# Shaping a minibinder for an HU family DNA-binding protein

The target is an HU family DNA-binding protein from an Elusimicrobiota bacterium, or possibly one domain of it. The site spans a helical surface and an adjoining strand, mixing hydrophobic side chains with charged ones.

Target sequence: MKRKEFVKKIAQSAQQSPIVVQKILREFVKVLAEALKNGEKITISGLGQFKVKPTKAKLARNPKTGEPVQLPERKKISFRPTDWIRNYINK

The starting design, a minibinder of 92 residues: MVKRIISLLKSTLKLASSPKVKKEIQGLINFFERKEKEAEEEAKKKGESVSDSAIDKFLAKMPDYREAVNRALNLAVLVLLEALKKAEKNHQ

Co-folded model of the target and the binder:
């Protein structure tokens, strides 16, 4: 199902403009991203849990020149699906 | 972030059909509006900036705020899925 068709179906069912549905989807993604940036763990019922973990700063090499390059500490997003999803995909 | 969460909840409220779900969404809107105002007043007492960024950083440390953020995201998913399920029944 294309996003446009998905939005249209929901809007028609709820007797709302597609703009309202699109706003919910857009704002959801931005709120999730901002919460993760703040270090929050976000659990979506039936889906799973999002977490943020730092990666350590490390020294690497420029593959073209061989010169050492300091890579900064970064944040990494991890996702753990529910047991239901994990079991379902192995049926 | 707090203003964005309120915007998300207000749009989600428009889409919700269940009175129980609508009441819960409205309760979260009231909660976030109250928390934003409390954070602004606290910053003013300390002579600090009342910028959105400062307010968001202050609120993000509070466990009740973090739980409410998680609940708001779940309500948005719930309402979208309920509307989609209803659309599938009407389509058939």
């Amino acid at each position: 199902m294309k996003r446009k068709e998905f939005v249209k179906k929901i809007a028609q069912s709820a007797q709302q403009s597609p703009i309202v549905v699109q706003k919910i989807l857009r704002e959801f993604v931005k709120v999730l991203a901002e919460a993760l940036k703040n270090g929050e763990k976000i659990t979506i019922s039936g889906l799973g849990q999002f977490k943020v973990k730092p990666t350590k700063a490390k020294l690497a090499r420029n593959p073209k020149t061989g010169e050492p390059v300091q890579l900064p500490e970064r944040k990494k997003i991890s996702f753990r699906p529910t047991d239901w999803i994990r079991n379902y995909i192995n049926k | 972030m707090v203003k964005r969460i309120i915007s998300l909840l207000k749009s989600t409220l428009k889409l919700a059909s269940s009175p129980k779900v609508k009441k819960e969404i409205q309760g979260l809107i009231n909660f976030f509006e109250r928390k934003e105002k409390e954070a602004e007043e606290e910053a003013k007492k300390k002579g600090e900036s009342v910028s959105d960024s400062a307010i968001d950083k202050f609120l993000a440390k509070m466990p009740d705020y973090r739980e409410a953020v998680n609940r708001a995201l779940n309500l948005a998913v719930l309402v979208l899925l309920e509307a989609l399920k209803k659309a599938e029944k009407n389509h058939q």

The binder's first helix lies against target residues including I24, E27, F28 and V31. Its fourth helix runs from the target's strand, I42 to I44, across to target F6 and I10. Every structure here, and every gain, loss or tie, is a computed estimate rather than a measurement. Each candidate is made from the best design so far, called the reference, and compared with it.

1. Binder L15, in the first helix, rests against target I10, A14, Q16 and I24. Is L to V at position 15 likely to harm binding? No, it is predicted to help, and this candidate becomes the reference. The valine keeps only target A14 and I24, while binder K14 gains packing against target Q16 and binder L84 against target K9. A shorter side chain may let the surrounding residues settle closer.

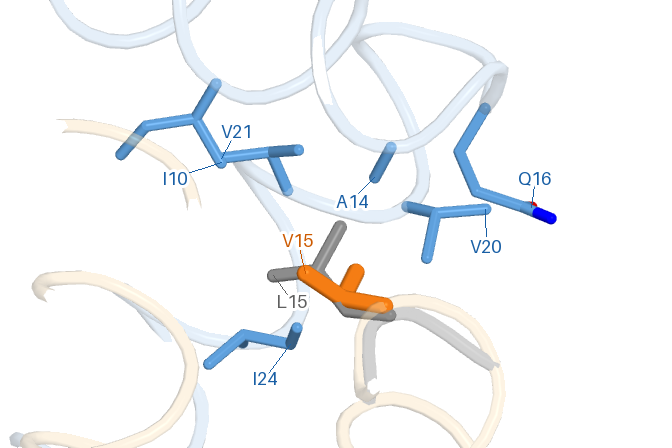
L to V at position 15, with the old side chain in gray, the new one in orange, and target residues including I10, A14, Q16 and I24 in blue. Here and below, any dashes link polar atoms that lie close in one sampled model; the text goes by what most predictions agree on, which may be fewer bonds.

2. This candidate combines R to H at position 4, V to T at position 69 and L to F at position 84. Binder R4 forms a salt bridge with target E27 and touches K30 and V31. Binder V69 only grazes the target, and L84 meets target F6, K9 and I10. Should we worry that these substitutions might wreck binding? No, they are expected to enhance it, and all three pass into the new reference. The histidine hydrogen bonds to target E27, as binder S7 now does, the threonine stays marginal, and the phenylalanine adds target M1 to the leucine's contacts. Less repulsion near target K30 and fuller packing near F6 are both plausible reasons, but no substitution can be credited alone.

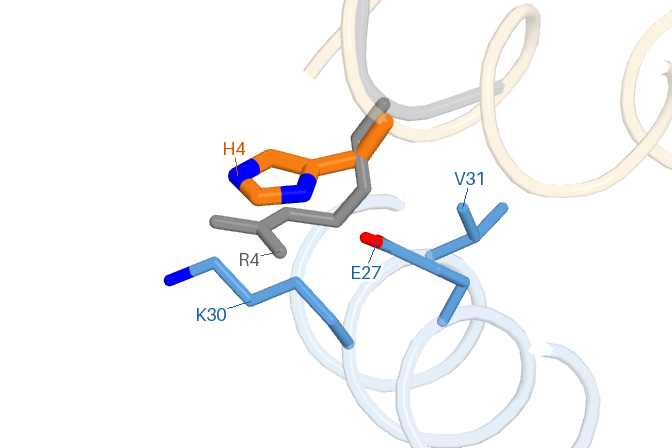
R to H at position 4, beside target E27, K30 and V31.

3. Binder L73, in the fourth helix, nestles among target F28, V31, L32 and I42. Does L to P at position 73 sacrifice binding strength? Yes, a great deal of predicted strength is lost, so the leucine stays. The proline reaches only target F28 and I44, and binder A60, R66 and N70 lose packing too. Proline lacks the backbone NH that a helix relies on, so it probably distorts the helix as well as underfilling this hydrophobic patch.

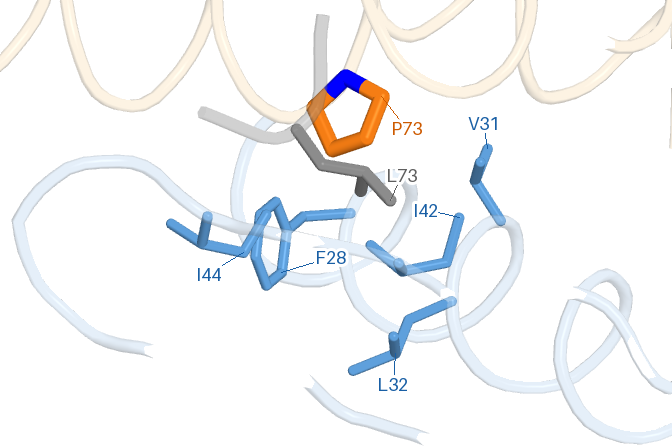
L to P at position 73, with target F28, V31, L32, I42 and I44.

4. Next come I to F at position 5, S to R at position 7 and K to L at position 86. Binder I5 touches target V31, S7 hydrogen bonds to target E27, and K86 brushes target S13. What happens to affinity? Predicted affinity falls sharply, and the reference stands. The phenylalanine still meets target V31, the arginine lies against E27 without the hydrogen bond, and the leucine finds no lasting contact. Binder D56 also ends up near the like-charged target E34. Bulkier residues may shift the first helix, though their separate effects are unknown.

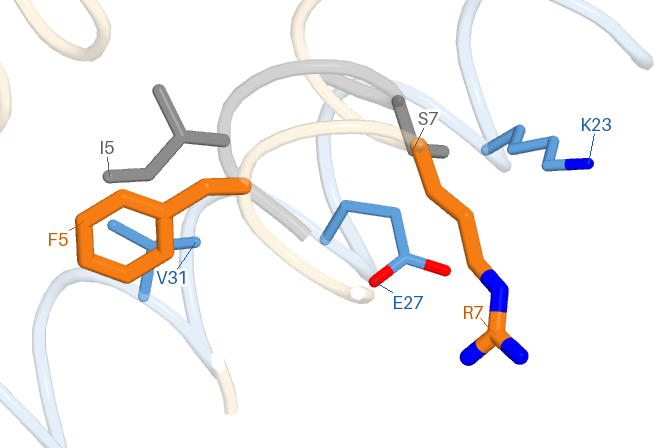
S to R at position 7 and I to F at position 5, near target K23, E27 and V31.

5. The fourth helix receives N to A at position 74, F to V at position 84 and A to L at position 87. Binder N74 hydrogen bonds to the backbone of target T43 and S45, F84 covers target M1, F6, K9 and I10, and A87 touches target K9. Does this candidate lose affinity? Yes, the modelled loss is large, and it is set aside. The alanine and valine hardly reach the target, while the leucine meets target S13 and Q15. Losing both the strand hydrogen bonds and the aromatic packing probably loosens the helix.

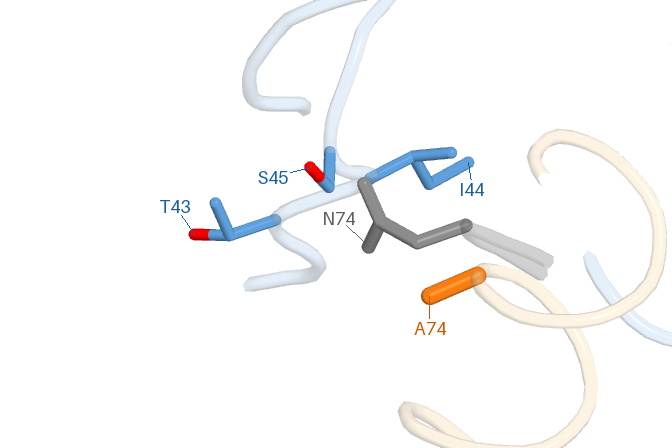
N to A at position 74, alongside target T43, I44 and S45.

6. The first helix takes I to T at position 5, K to R at position 14 and V to Q at position 15. Binder I5 sits on target V31, K14 on target V20, and V15 on target A14 and I24. For binding, is this an improvement or a regression? It is a predicted regression and is not kept. The threonine and arginine only skim their partners, and the glutamine retains just target I24. More polar side chains at positions 5 and 15 may be a poor match for these nonpolar partners.

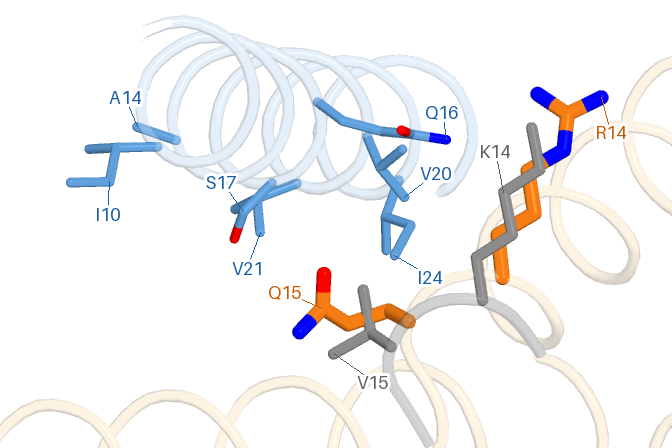
V to Q at position 15 and K to R at position 14, with target residues including A14, Q16, V20 and I24.

7. Binder A39, in the second helix, has no stable contact with the target. Is A to G at position 39 likely to be harmful? No, the computed effect is neutral, and the reference is unchanged. The glycine makes no lasting contact either. Glycine tends to weaken helices, but no such cost is apparent here.

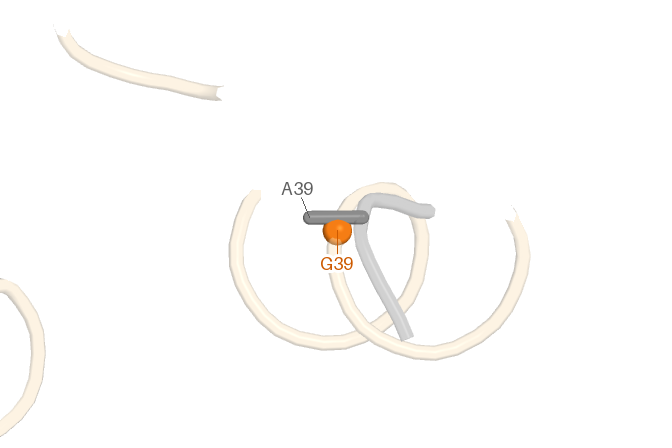
A to G at position 39, with no target residue close enough to draw.

8. Binder L80, in the fourth helix, presses against target I10 and I24. Is there reason to fear L to R at position 80? Yes, binding is predicted to worsen greatly, so the leucine remains. The candidate cannot be placed reliably on the target, which leaves no new contacts to describe. The likely problem is the cost of burying a charge against hydrophobic side chains.

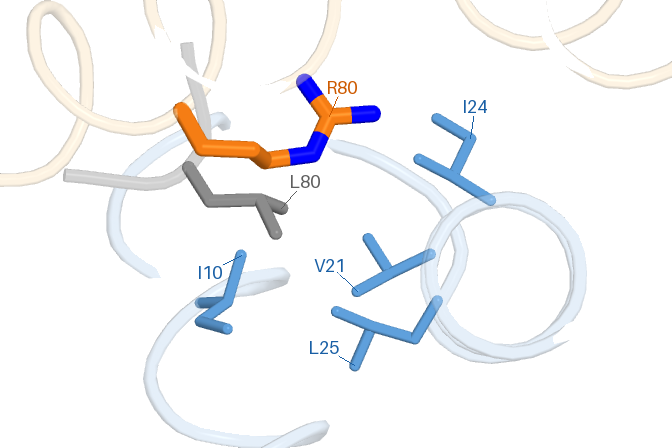
L to R at position 80, with target I10, V21, I24 and L25.

9. Binder I5 leans on target V31. Does I to L at position 5 give up binding strength? No, predicted strength is preserved, though a tie does not replace the reference. The leucine touches the same valine, suggesting that the exact branching of this side chain matters little.

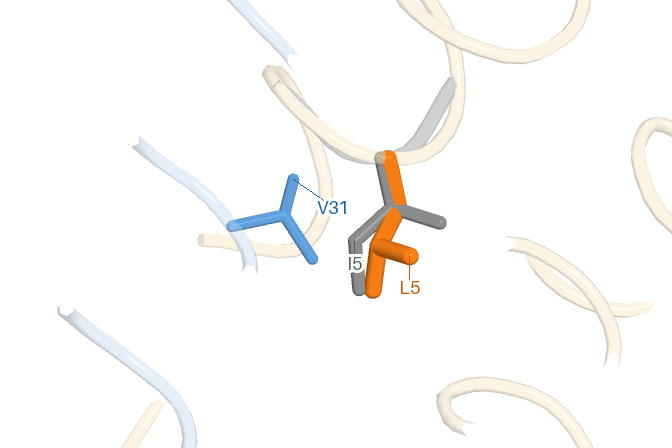
I to L at position 5, next to target V31.

10. This candidate carries L to Y at position 8, N to S at position 74 and A to R at position 87. Binder L8 contacts target I24, E27 and F28, N74 bonds to the backbone of target T43 and S45, and A87 meets target K9. What becomes of affinity? It drops steeply in the prediction, and the candidate is discarded. No dependable bound arrangement emerges, so any explanation rests on chemistry alone. Tyrosine may crowd its site, serine may fall short of the strand, and arginine may repel target K9.

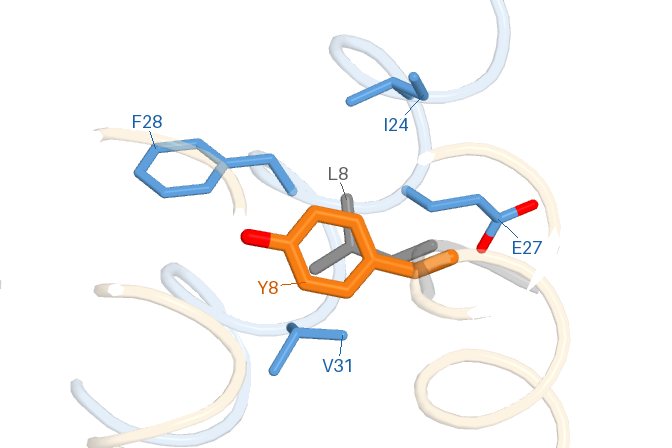
L to Y at position 8, with target I24, E27, F28 and V31.

11. Binder K44 lies in the second helix, off the interface. Does the candidate with K to R at position 44 lose affinity? No, computed affinity is maintained, and the reference stays. The arginine also remains clear of the target and keeps the same charge, which probably explains the tie.

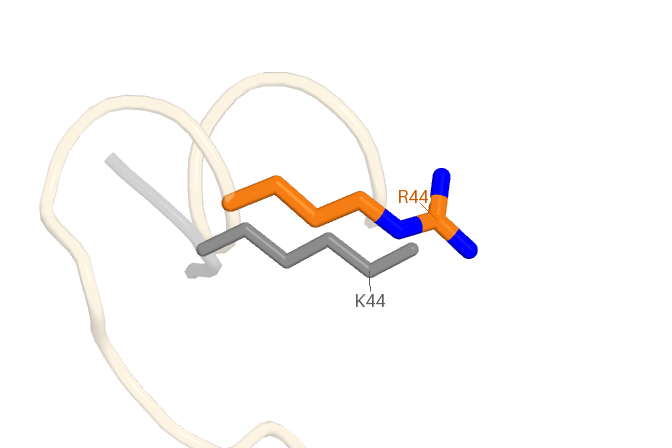
K to R at position 44, with no target residue within drawing range.

12. Binder S53, in the third helix, makes no persistent target contact. Is S to E at position 53 a step forward or back for binding? Neither, as it is predicted to perform on par and is not carried forward. The glutamate finds no partner on the target, so its charge is presumably too distant to matter.

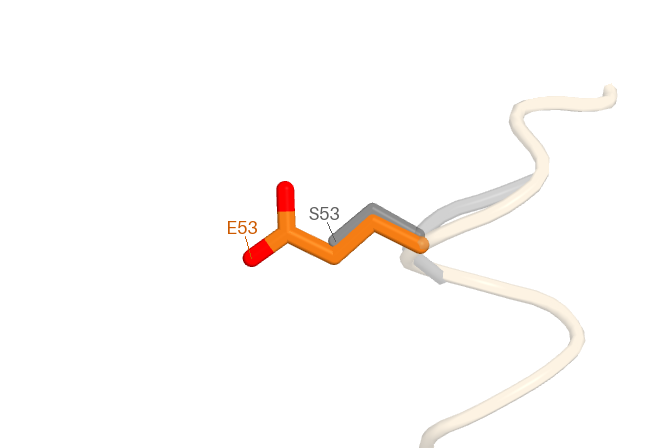
S to E at position 53, with no target residue near enough to show.

13. Here the substitutions are M to L at position 1, R to F at position 66 and N to Y at position 70. Binder M1 touches target E34 and A35. In the fourth helix, R66 and N70 hydrogen bond to the backbone of target N38 and T43, respectively. Is the combination likely to hurt binding? Yes, the predicted harm is large, and the reference holds. The leucine meets target V31 and E34, the phenylalanine lies against N38 and E40, and the tyrosine hydrogen bonds to E40. The lost backbone bonds could be responsible, but this candidate cannot separate the causes.

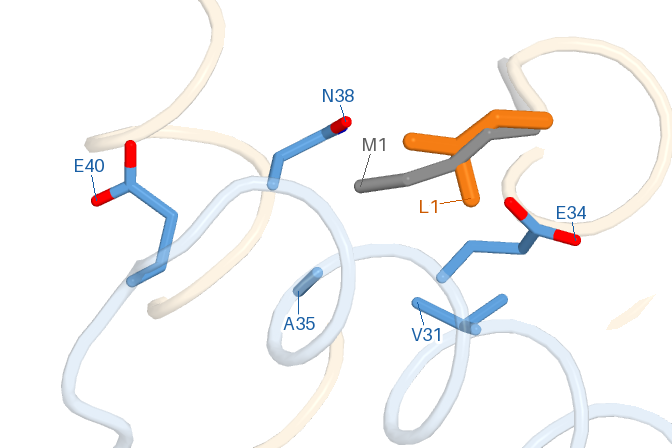
M to L at position 1, with target V31, E34, A35, N38 and E40.

14. The first helix now gets I to L at position 5, S to H at position 11 and K to L at position 14. The old residues touch target V31, I24 and V20, respectively. Should we be worried about binding? No, the prediction leaves it about where it was, and the reference is retained. Each position keeps its partner. The histidine adds target V20 and K23, and binder L14 makes a backbone hydrogen bond to target Q16, while binder L73 loses target L32. These positions seem tolerant, and the added contacts bring no clear benefit.

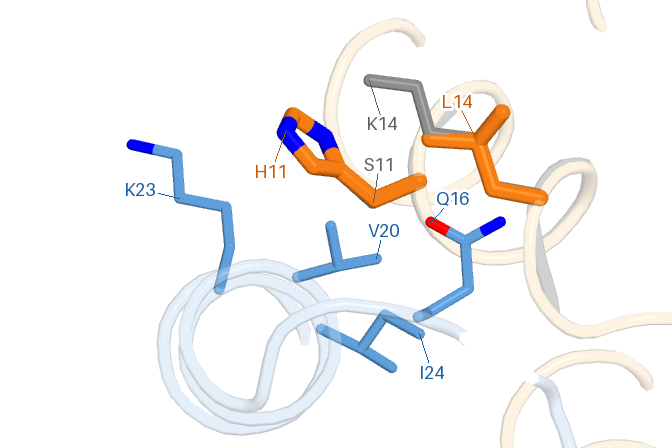
S to H at position 11 and K to L at position 14, near target Q16, V20, K23 and I24.

15. Binder R66 bonds to the backbone of target N38 and rests on target E40. Does R to F at position 66, on its own, cost binding strength? No, modelled strength is about the same, and the reference keeps its arginine. The ring lies against target A35, N38 and E40, perhaps offsetting the missing hydrogen bond and some lost packing by binder A60 and L73. The loss in candidate 13 therefore probably comes from position 1, position 70 or the combination.

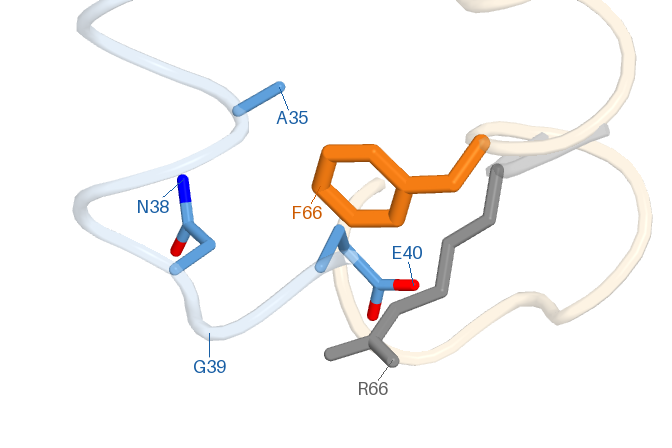
R to F at position 66, beside target A35, N38, G39 and E40.

16. Binder I5 has target V31 as its partner. What happens to affinity with V in its place, that is, I to V at position 5? Predicted affinity holds steady, and the reference is unchanged. The valine still reaches target V31. Together with the leucine result, this suggests that a modest aliphatic side chain is enough. Phenylalanine and threonine appear only alongside other substitutions, so their own effects remain open.

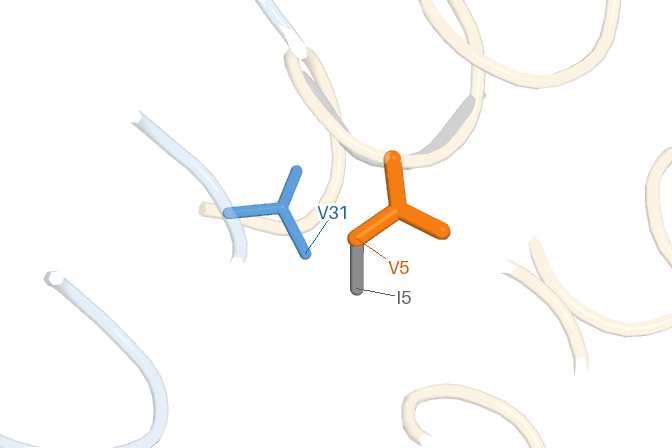
I to V at position 5, next to target V31.

The best design overall is candidate 2, which is predicted to bind better than the start and has a confidently modelled interface. It carries R to H at position 4, L to V at position 15, V to T at position 69 and L to F at position 84.

Final sequence: MVKHIISLLKSTLKVASSPKVKKEIQGLINFFERKEKEAEEEAKKKGESVSDSAIDKFLAKMPDYREATNRALNLAVLVLLEAFKKAEKNHQ

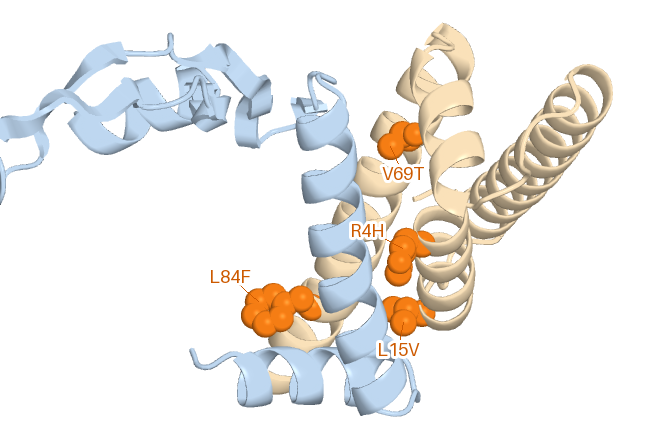
The whole final complex, with the target in pale blue, the binder in pale orange and the side chains that differ from the start as orange spheres.

So what does this target want from a binder? The predictions favor hydrophobic side chains across the center of the site, with binder L8, L73, V77 and L80 covering the surface around target I10, I24, F28 and I42. The evidence is most direct at positions 73 and 80, where single substitutions bring large predicted losses. Beside this core, binder N70 and N74 hydrogen bond to the target's backbone along the strand. Both look worth keeping, although they are only changed in combinations.

Toward the edges, the predictions favor valine over leucine at binder position 15, and H4, T69 and F84 as a set. Position 5 accepts isoleucine, leucine or valine, and positions 11, 14 and 66 allow some variety. Substitutions off the interface, at 39, 44 and 53, offer no predicted gain.

The clearest things to avoid are proline at position 73 and a charged residue such as arginine at 80. With less certainty, the predictions also argue against bulky residues at 7 and 8, polar ones at 5 and 15, and combinations that give up the hydrogen bonds to the target's strand.